User: The surface at issue is a helix, with neighboring strands and loops, on a class I SAM-dependent methyltransferase from the DPANN group. A nanobody covers it, numbered sequentially along its chain.

Target: MTYYDEIADGYDDLHKEEQEKKLVLIKKLISPSKNDLLLDVGCGSGISTRFWDCDRVGIDPSQKLIEIAIDKDGKGRYLVGSAESMPFKNCEFDFVISVSAIHNFKDYVKGLQEMHRVGKGTFVFSVLKKSAKFSQIMQAIMMNFPVQRIIKQEKDVVFLATATLSKTKFPELSK

Starting nanobody: QVQLVESGGGLVQPGRSLRLSCAASGYILSDDFSAWYRQAPGKQRELVASILDEVFITYADSVKGRFTISRDNGKNTVYLQMNSLKPEDTAVYYCNVGVNEYWGQGTQVTVSS

Predicted complex (target, then binder):
């Protein structure tokens, strides 16, 4: 109990400040209601998941990080799994987020495809700028999602993509 | 107060080149998102190229290697150099800054033999 609790607390404290800066920004972009369902892909220790007061699910390939997430958030549901093949139904989640995790996916194209599949149409991607894969990940996001906002943050670029605005075609020319 | 002035479109033969320009006023392009989109008759608008922080550049697969997006922050202008033009490049091209925030009125590019 004590050793893992001490490591869990230290890990959580180290990452909490960095993640909270990004999450404050993301909260300006999406506002899940209590009954909305949110998926956090690459959730790590769950900081970006438990931030939200809604039905929340986190998935991460690290069993150790998932154990921390479960310990810290008794109301969330957390699964050990990969982004590339998620055990969720099509169009299951009102919100799908991934915070500073996509660069670590084994296959980010498949991971993005799976996120698109399981989401109802609202996505937030926070992508680490210093990743060697950043330009390729941005390319995949911009080409495959209806991106509505791009916001630069200290370490990440944040993309908001929402299908709700997809029914709003390019406006007719105003004179 | 924000104004985007597009220019450089026209009618050209296949294999030729055009350079589109989008000069912004009332909006500073540096350190922000700029993009070119196009819409052909009967098709959805599609992203052609985008640039963020002068280093993060994306291209549609259909234009990769032929088109180049660039930005001159001193002139507050984003460009699209279009080489080896094909009939399927025929569309109205739109400048976008701030991701859906501001749009130009569009410039017609027609590639026809």
């Amino acid at each position: 109990m004590t050793y893992y609790d001490e490591i869990a607390d230290g890990y959580d404290d180290l990452h909490k400040e960095e993640q909270e800066k990004k999450l404050v920004l993301i909260k300006k972009l999406i506002s899940p209601s209590k009954n909305d369902l949110l998926l956090d892909v690459g959730c790590g220790s769950g900081i970006s998941t438990r931030f939200w007061d809604c039905d929340r699910v986190g998935i991460d390939p690290s069993q150790k990080l998932i154990e921390i997430a479960i310990d810290k958030d008794g109301k969330g549901r957390y699964l050990v799994g990969s982004a590339e093949s998620m055990p969720f139904k099509n169009c299951e989640f009102d919100f799908v987020i991934s915070v500073s995790a996509i660069h670590n996916f084994k296959d980010y194209v498949k991971g993005l495809q799976e996120m698109h599949r399981v989401g109802k149409g609202t996505f937030v991607f926070s992508v680490l700028k210093k990743s060697a894969k950043f330009s390729q990940i941005m390319q995949a996001i911009m080409m495959n999602f209806p991106v509505q906002r791009i916001i630069k943050q200290e370490k990440d670029v944040v993309f908001l993509a929402t299908a709700t605005l997809s029914k709003t075609k390019f406006p007719e020319l105003s004179k | 107060q924000v104004q985007l002035v597009e220019s450089g479109g026209g009618l050209v033969q296949p294999g030729r080149s055009l350079r589109l320009s989008c000069a912004a006023s009332g909006y500073i392009l540096s350190d922000d998102f700029s993009a070119w989109y196009r819409q052909a008759p009967g098709k959805q608008r599609e992203l052609v190229a985008s640039i963020l922080d002068e280093v993060f550049i994306t291209y549609a697969d259909s234009v990769k290697g032929r088109f180049t997006i660039s930005r001159d922050n001193g002139k507050n202008t984003v460009y699209l150099q279009m080489n080896s033009l094909k009939p399927e490049d025929t569309a109205v091209y739109y400048c976008n800054v701030g991701v859906n925030e501001y749009w130009g009125q569009g410039t017609q590019v027609t590639v026809s033999s």

Model: All structures and binding outcomes here are computed predictions, not laboratory measurements. Each mutant is compared with the template, the best design so far.

User: What does F33->N/D53->E do? Binder F33, in CDR1, rests on target M138, M142 and I150, while CDR2's D53 forms a salt bridge with target K152.

Model: Predicted affinity is lower, with no reliable pose. A small polar asparagine probably covers that greasy patch poorly, though the two changes are not separated here.

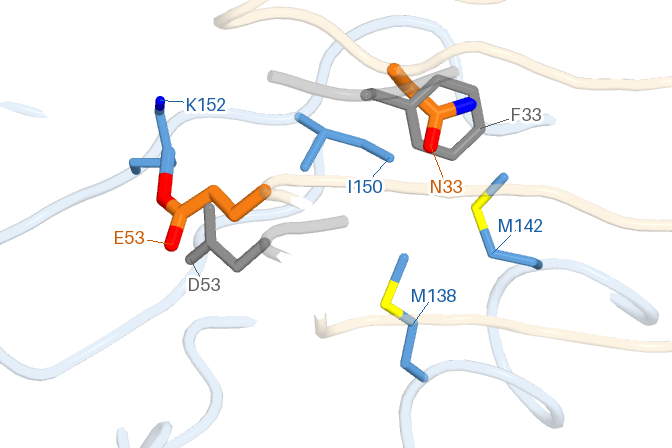
F33->N/D53->E by target M138, M142, I150 and K152, with old side chains gray, new ones orange and target residues blue. These views use one predicted model apiece and draw its polar contacts as dashes; only those that persist from model to model count as bonds in the text.

User: And F33->K/N100->F? Binder N100, in CDR3, hydrogen-bonds to target Q148 and the V147 backbone.

Model: The modelled interaction gets much weaker, and the placement is uncertain. Lysine would bring charge into a nonpolar patch, and phenylalanine cannot make asparagine's hydrogen bonds. Either could be responsible.

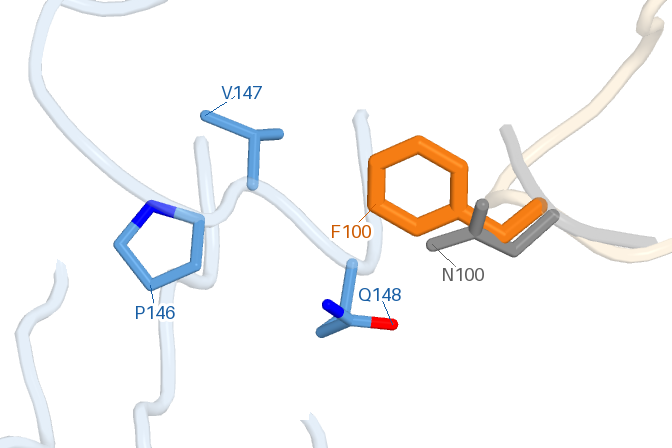
N100->F overlaid on the template's pose, near target P146, V147 and Q148.

User: Binder T58, in CDR2, lies against M138 and Q139 of the target helix. What about T58->L?

Model: It is computed to be unfavorable. No dependable pose emerges, but leucine may be too long for the space.

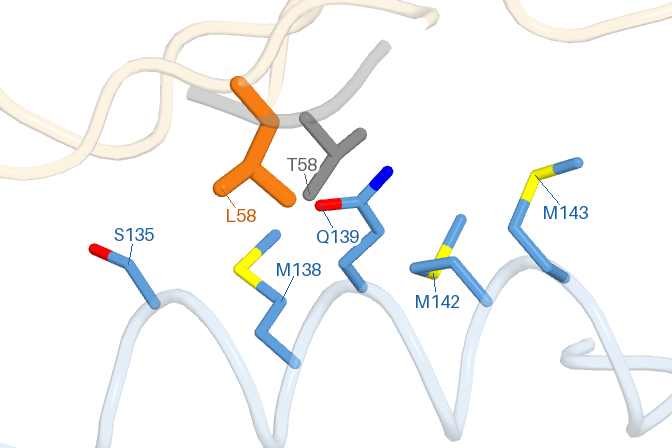
T58->L beside target S135, M138, Q139, M142 and M143.

User: What about D53->E alone, at the bridge to target K152?

Model: Predicted affinity is about the same. Glutamate still touches K152 but bridges to target K129, apparently trading one ion pair for another. That points to F33->N as the liability in the earlier pair.

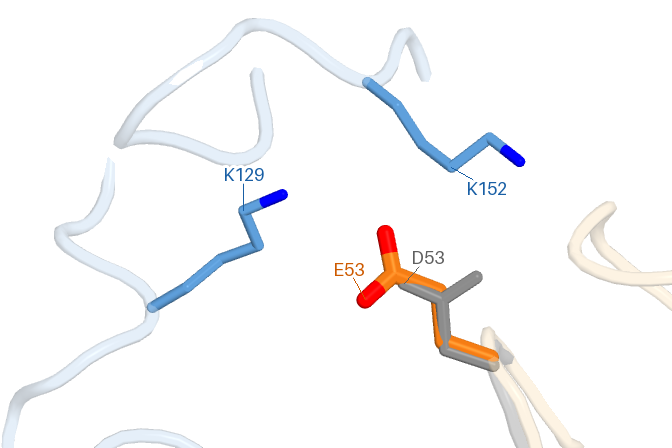
D53->E with target K129 and K152.

User: Consider D31->Y/D53->N. Both binder aspartates pair with target K152, and CDR1's D31 adds a backbone hydrogen bond.

Model: Predicted affinity is far lower, and the binder has no convincing placement. Removing both charged partners of that lysine is a plausible cause.

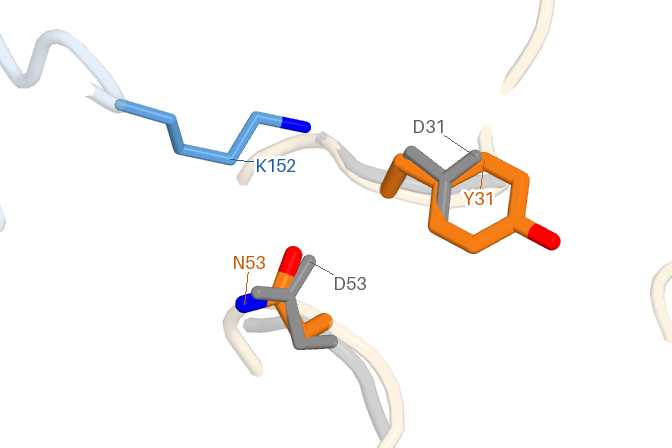
D31->Y/D53->N near target K152.

User: How does N100->Y fare, replacing the hydrogen-bond partner of target V147 and Q148?

Model: The modelled interaction gets weaker, without a trustworthy pose. A bulky ring likely cannot reproduce the compact amide's bonds to backbone and side chain.

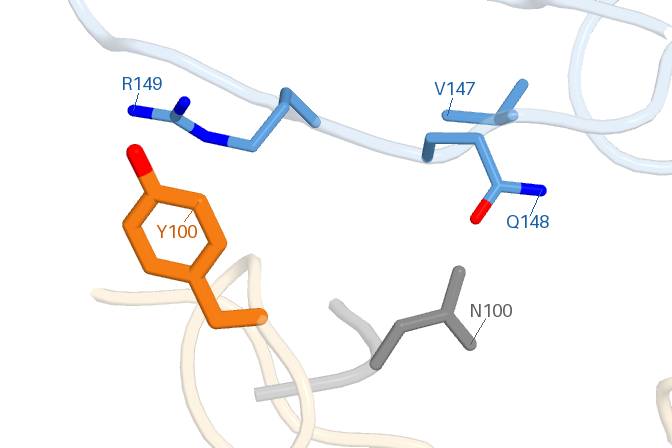
N100->Y overlaid on the template's pose, near target V147, Q148 and R149.

User: And E54->D/T58->V in CDR2? Binder E54 has no lasting contact, while T58 touches target M138 and Q139.

Model: This pair is computed to be favorable and becomes the template. V58 keeps those contacts and adds target M142 and M143. D54 remains unengaged, and binder L52 leaves target K152. Valine has threonine's shape with a methyl replacing the hydroxyl, which plausibly suits methionines without leucine's bulk, although D54 may contribute too.

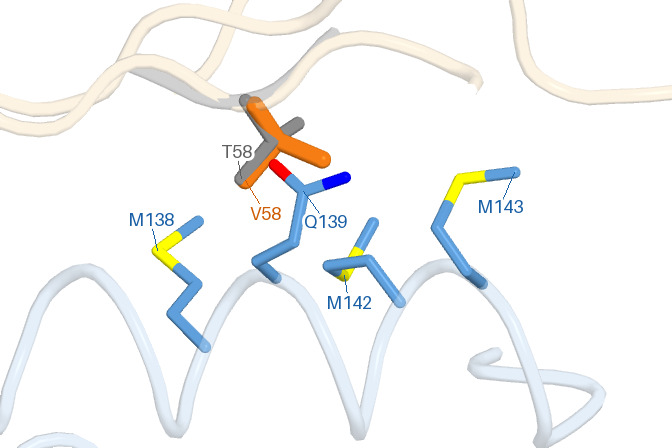
T58->V with target M138, Q139, M142 and M143.

User: Binder Y59, in CDR2, makes a backbone hydrogen bond to target Q139. What does Y59->H do?

Model: The modelled interaction is essentially unchanged, so the template stays. Histidine keeps the bond, as expected for a main-chain contact, and binder D53 now leans on target K152.

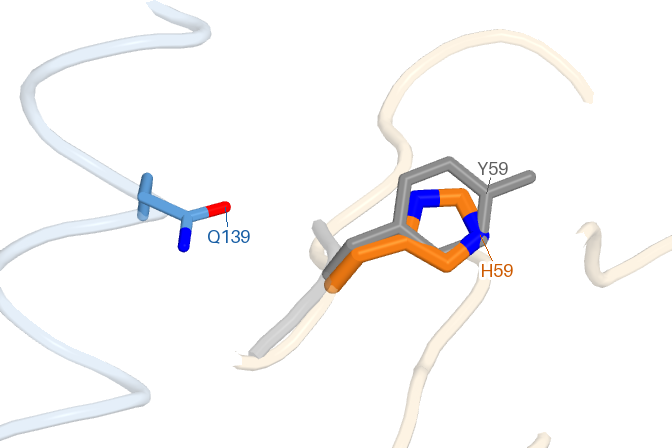
Y59->H beside target Q139.

User: What about D53->T, at the salt bridge with target K152?

Model: Predicted affinity is lower. Threonine only grazes the lysine, and although binder D31 gains a bridge to it and L52 a contact, these apparently fail to compensate. Since glutamate is tolerated, negative charge seems to matter here.

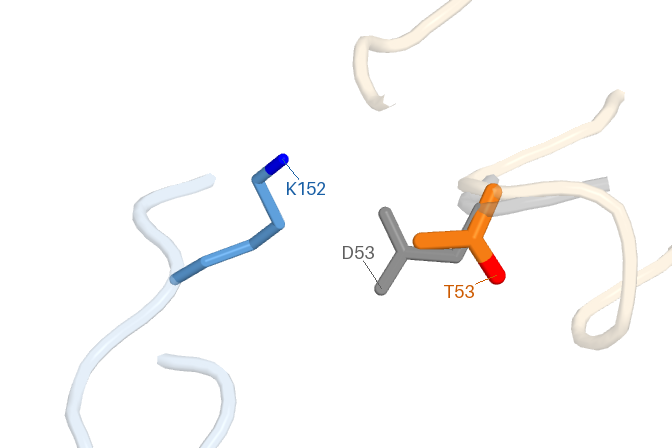
D53->T near target K152.

User: Take F33->K/F56->Y. In this template, binder F33 touches target M142 and I150, and CDR2's F56 touches target F134.

Model: The pair is computed to be strongly unfavorable, with no settled pose. Every mutant replacing F33 so far loses ground, suggesting that its nonpolar ring matters, but tyrosine's share is unknown.

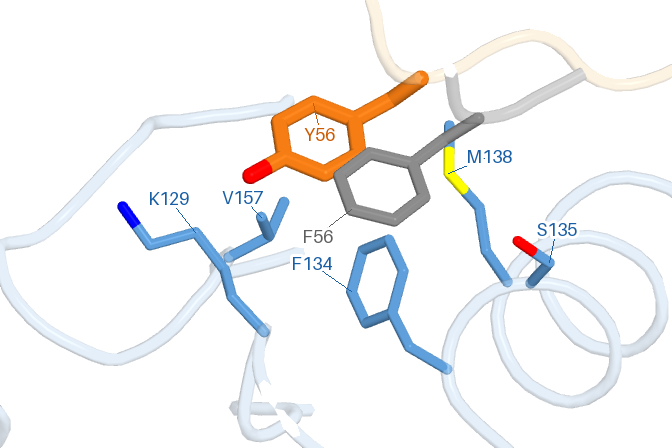
F56->Y with target K129, F134, S135, M138 and V157.

User: And D31->W/V58->L? Binder D31 has its backbone bond to target K152, and V58 sits against target M138, Q139, M142 and M143.

Model: Predicted affinity is much lower, and the pose is unresolved. Leucine may again crowd the helix, and the large tryptophan could add to the cost.

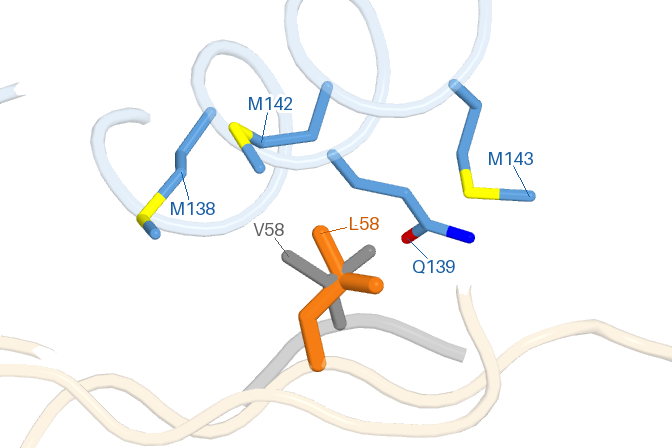
V58->L against target M138, Q139, M142 and M143.

User: Binder L52, in CDR2, contacts target M138 and V157. How does L52->T compare?

Model: This single change makes the modelled interaction much weaker, leaving no credible pose. Shorter, more polar threonine probably cannot fill the hydrophobic space between helix and strand.

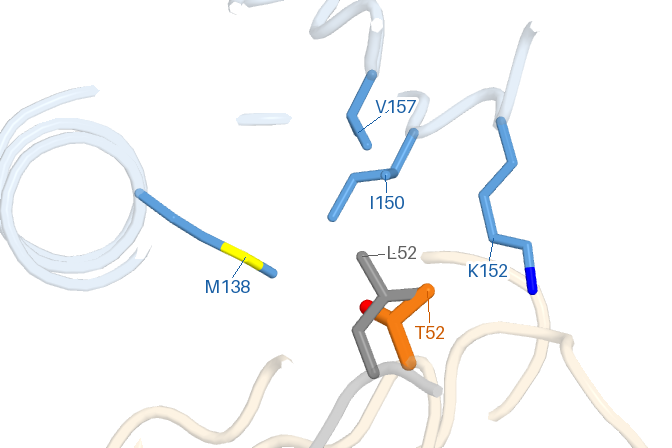
L52->T among target M138, I150, K152 and V157.

User: What about D31->Y/F56->A, at the residues touching target K152 and F134 respectively?

Model: Predicted affinity holds roughly level, and the template stays. Y31 makes no lasting contact, while A56 still touches F134. Binder D32 takes over the K152 bridge from D53, L52 reaches target I150, and V58 loses target M142 and M143. The interface seems able to rearrange, perhaps because another acid is available for the lysine.

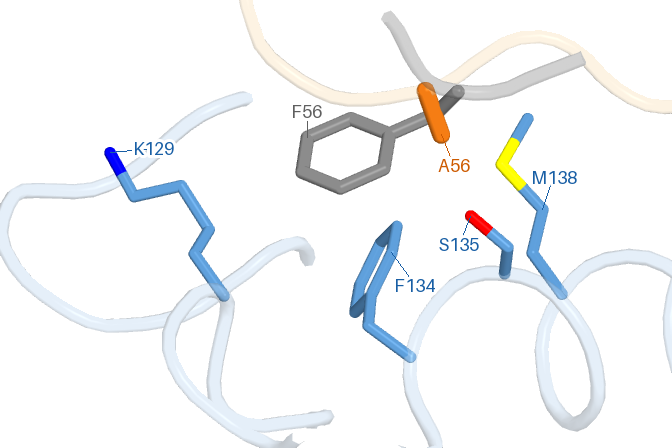
F56->A with target K129, F134, S135 and M138.

User: And V58->S/E101->M? Binder V58 lies on the helix methionines and target Q139, while CDR3's E101 has no stable contact.

Model: These changes are computed to be unfavorable. S58 keeps only Q139, M101 engages nothing, and binder D53 gains contact with target K152. Losing the methionine contacts is the likelier cause, as serine is small and polar.

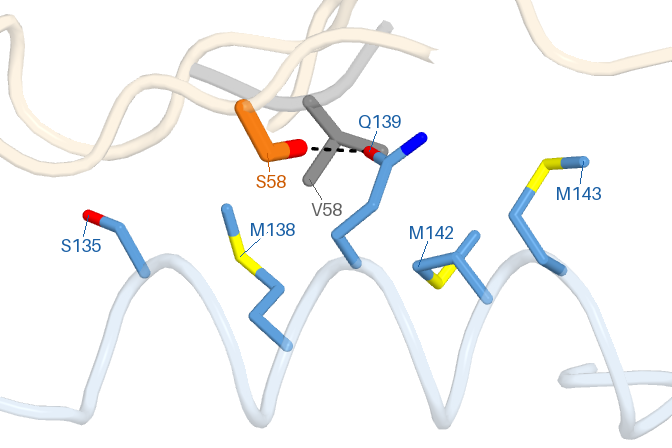
V58->S beside target S135, M138, Q139, M142 and M143.

User: Binder V55, in CDR2, has no persistent target contact. What does V55->D do?

Model: Predicted affinity is higher, making this the template. D55 just brushes target K152, and the pose shifts. Binder Q39, V58 and Y94 gain target L173, S135 and P171 respectively. Meanwhile D31 loses its bond to K152, L52 leaves target M138, and V58 leaves target M142. Extra negative charge near the lysine may help, but so faint a contact does not fully explain the gain.

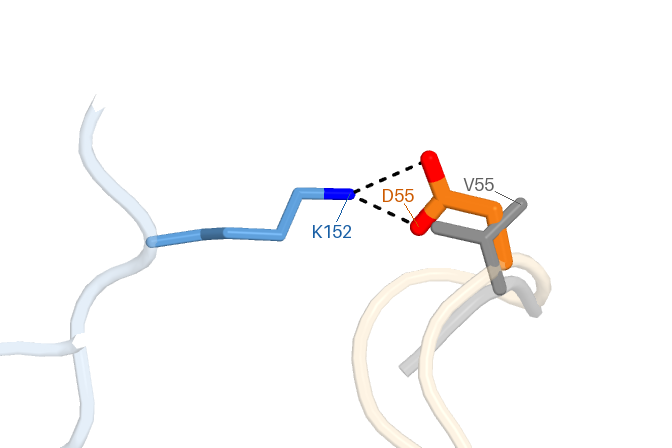
V55->D near target K152, with the old binder overlaid on the new pose.

User: How about D55->N/E101->D? Binder D55 skims target K152, and E101 has no regular partner.

Model: The modelled interaction gets far weaker. Neither new residue holds a contact, and the pose moves again, losing the three contacts just gained. Binder L52 and V58 recover their methionines, and N100 bonds to target Q148. This fits a role for the charge at 55, though D101 could also matter.

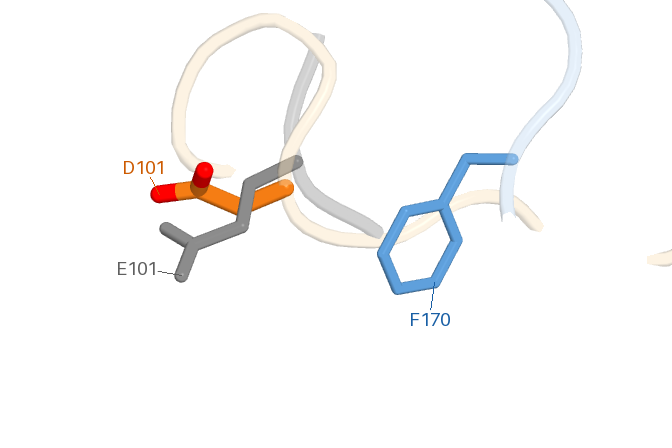
E101->D near target F170, with the old binder overlaid on the new pose.

User: And I28->T/E101->K? Neither binder residue, in CDR1 and CDR3 respectively, has a steady contact.

Model: Predicted affinity is higher, and both changes enter the template. T28 stays free and K101 only grazes target T168. Binder R45 picks up target L173, while Q39 and Y94 lose L173 and target P171. These contacts explain little, and neither change can be credited alone.

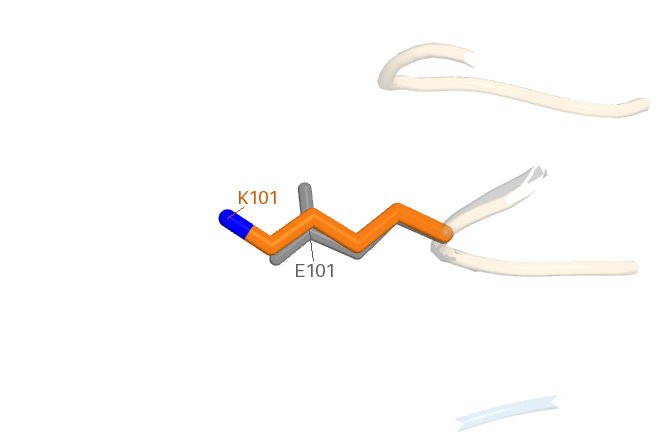
E101->K, with no target residue close enough to be drawn.

User: Which design is best overall?

Model: The one carrying I28->T/E54->D/V55->D/T58->V/E101->K. Its predicted affinity is far higher than the starting nanobody's, with moderate confidence in the interface.

Final nanobody: QVQLVESGGGLVQPGRSLRLSCAASGYTLSDDFSAWYRQAPGKQRELVASILDDDFIVYADSVKGRFTISRDNGKNTVYLQMNSLKPEDTAVYYCNVGVNKYWGQGTQVTVSS

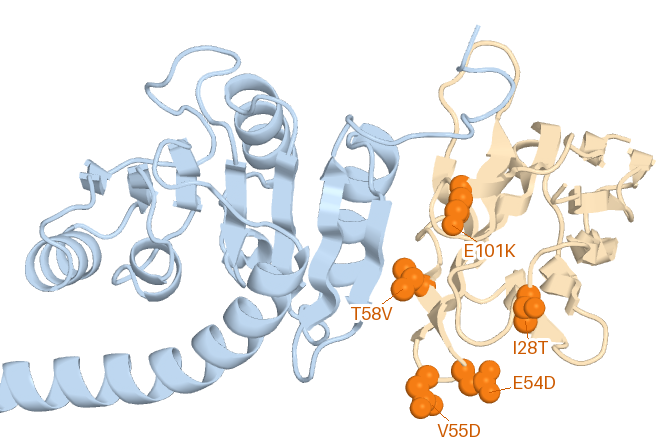
The final complex, target pale blue and binder pale orange, with side chains that differ from the start as orange spheres.

User: What does this target want from a binder?

Model: The predictions favor nonpolar cover for its helix and adjoining strands: binder F33 on target M142 and I150, leucine at 52, and compact valine at 58, which ends up on target F134, S135 and M138. Binder V99 covers target V147, Q148 and I150, and framework Y37, R45, L47 and W103 cover target M142, M143, F170 and L173, though these positions are never varied.

They also favor acids near target K152, at binder positions 53 and 55, and asparagine at 100 for the target V147 backbone. Binder positions 31, 56 and 59 tolerate some substitution. They disfavor polar or charged residues at 33, threonine at 52, leucine or serine at 58, aromatic rings at 100, and neutralizing the acids at 53 or 55, with the caution that several of these lessons rest on paired changes.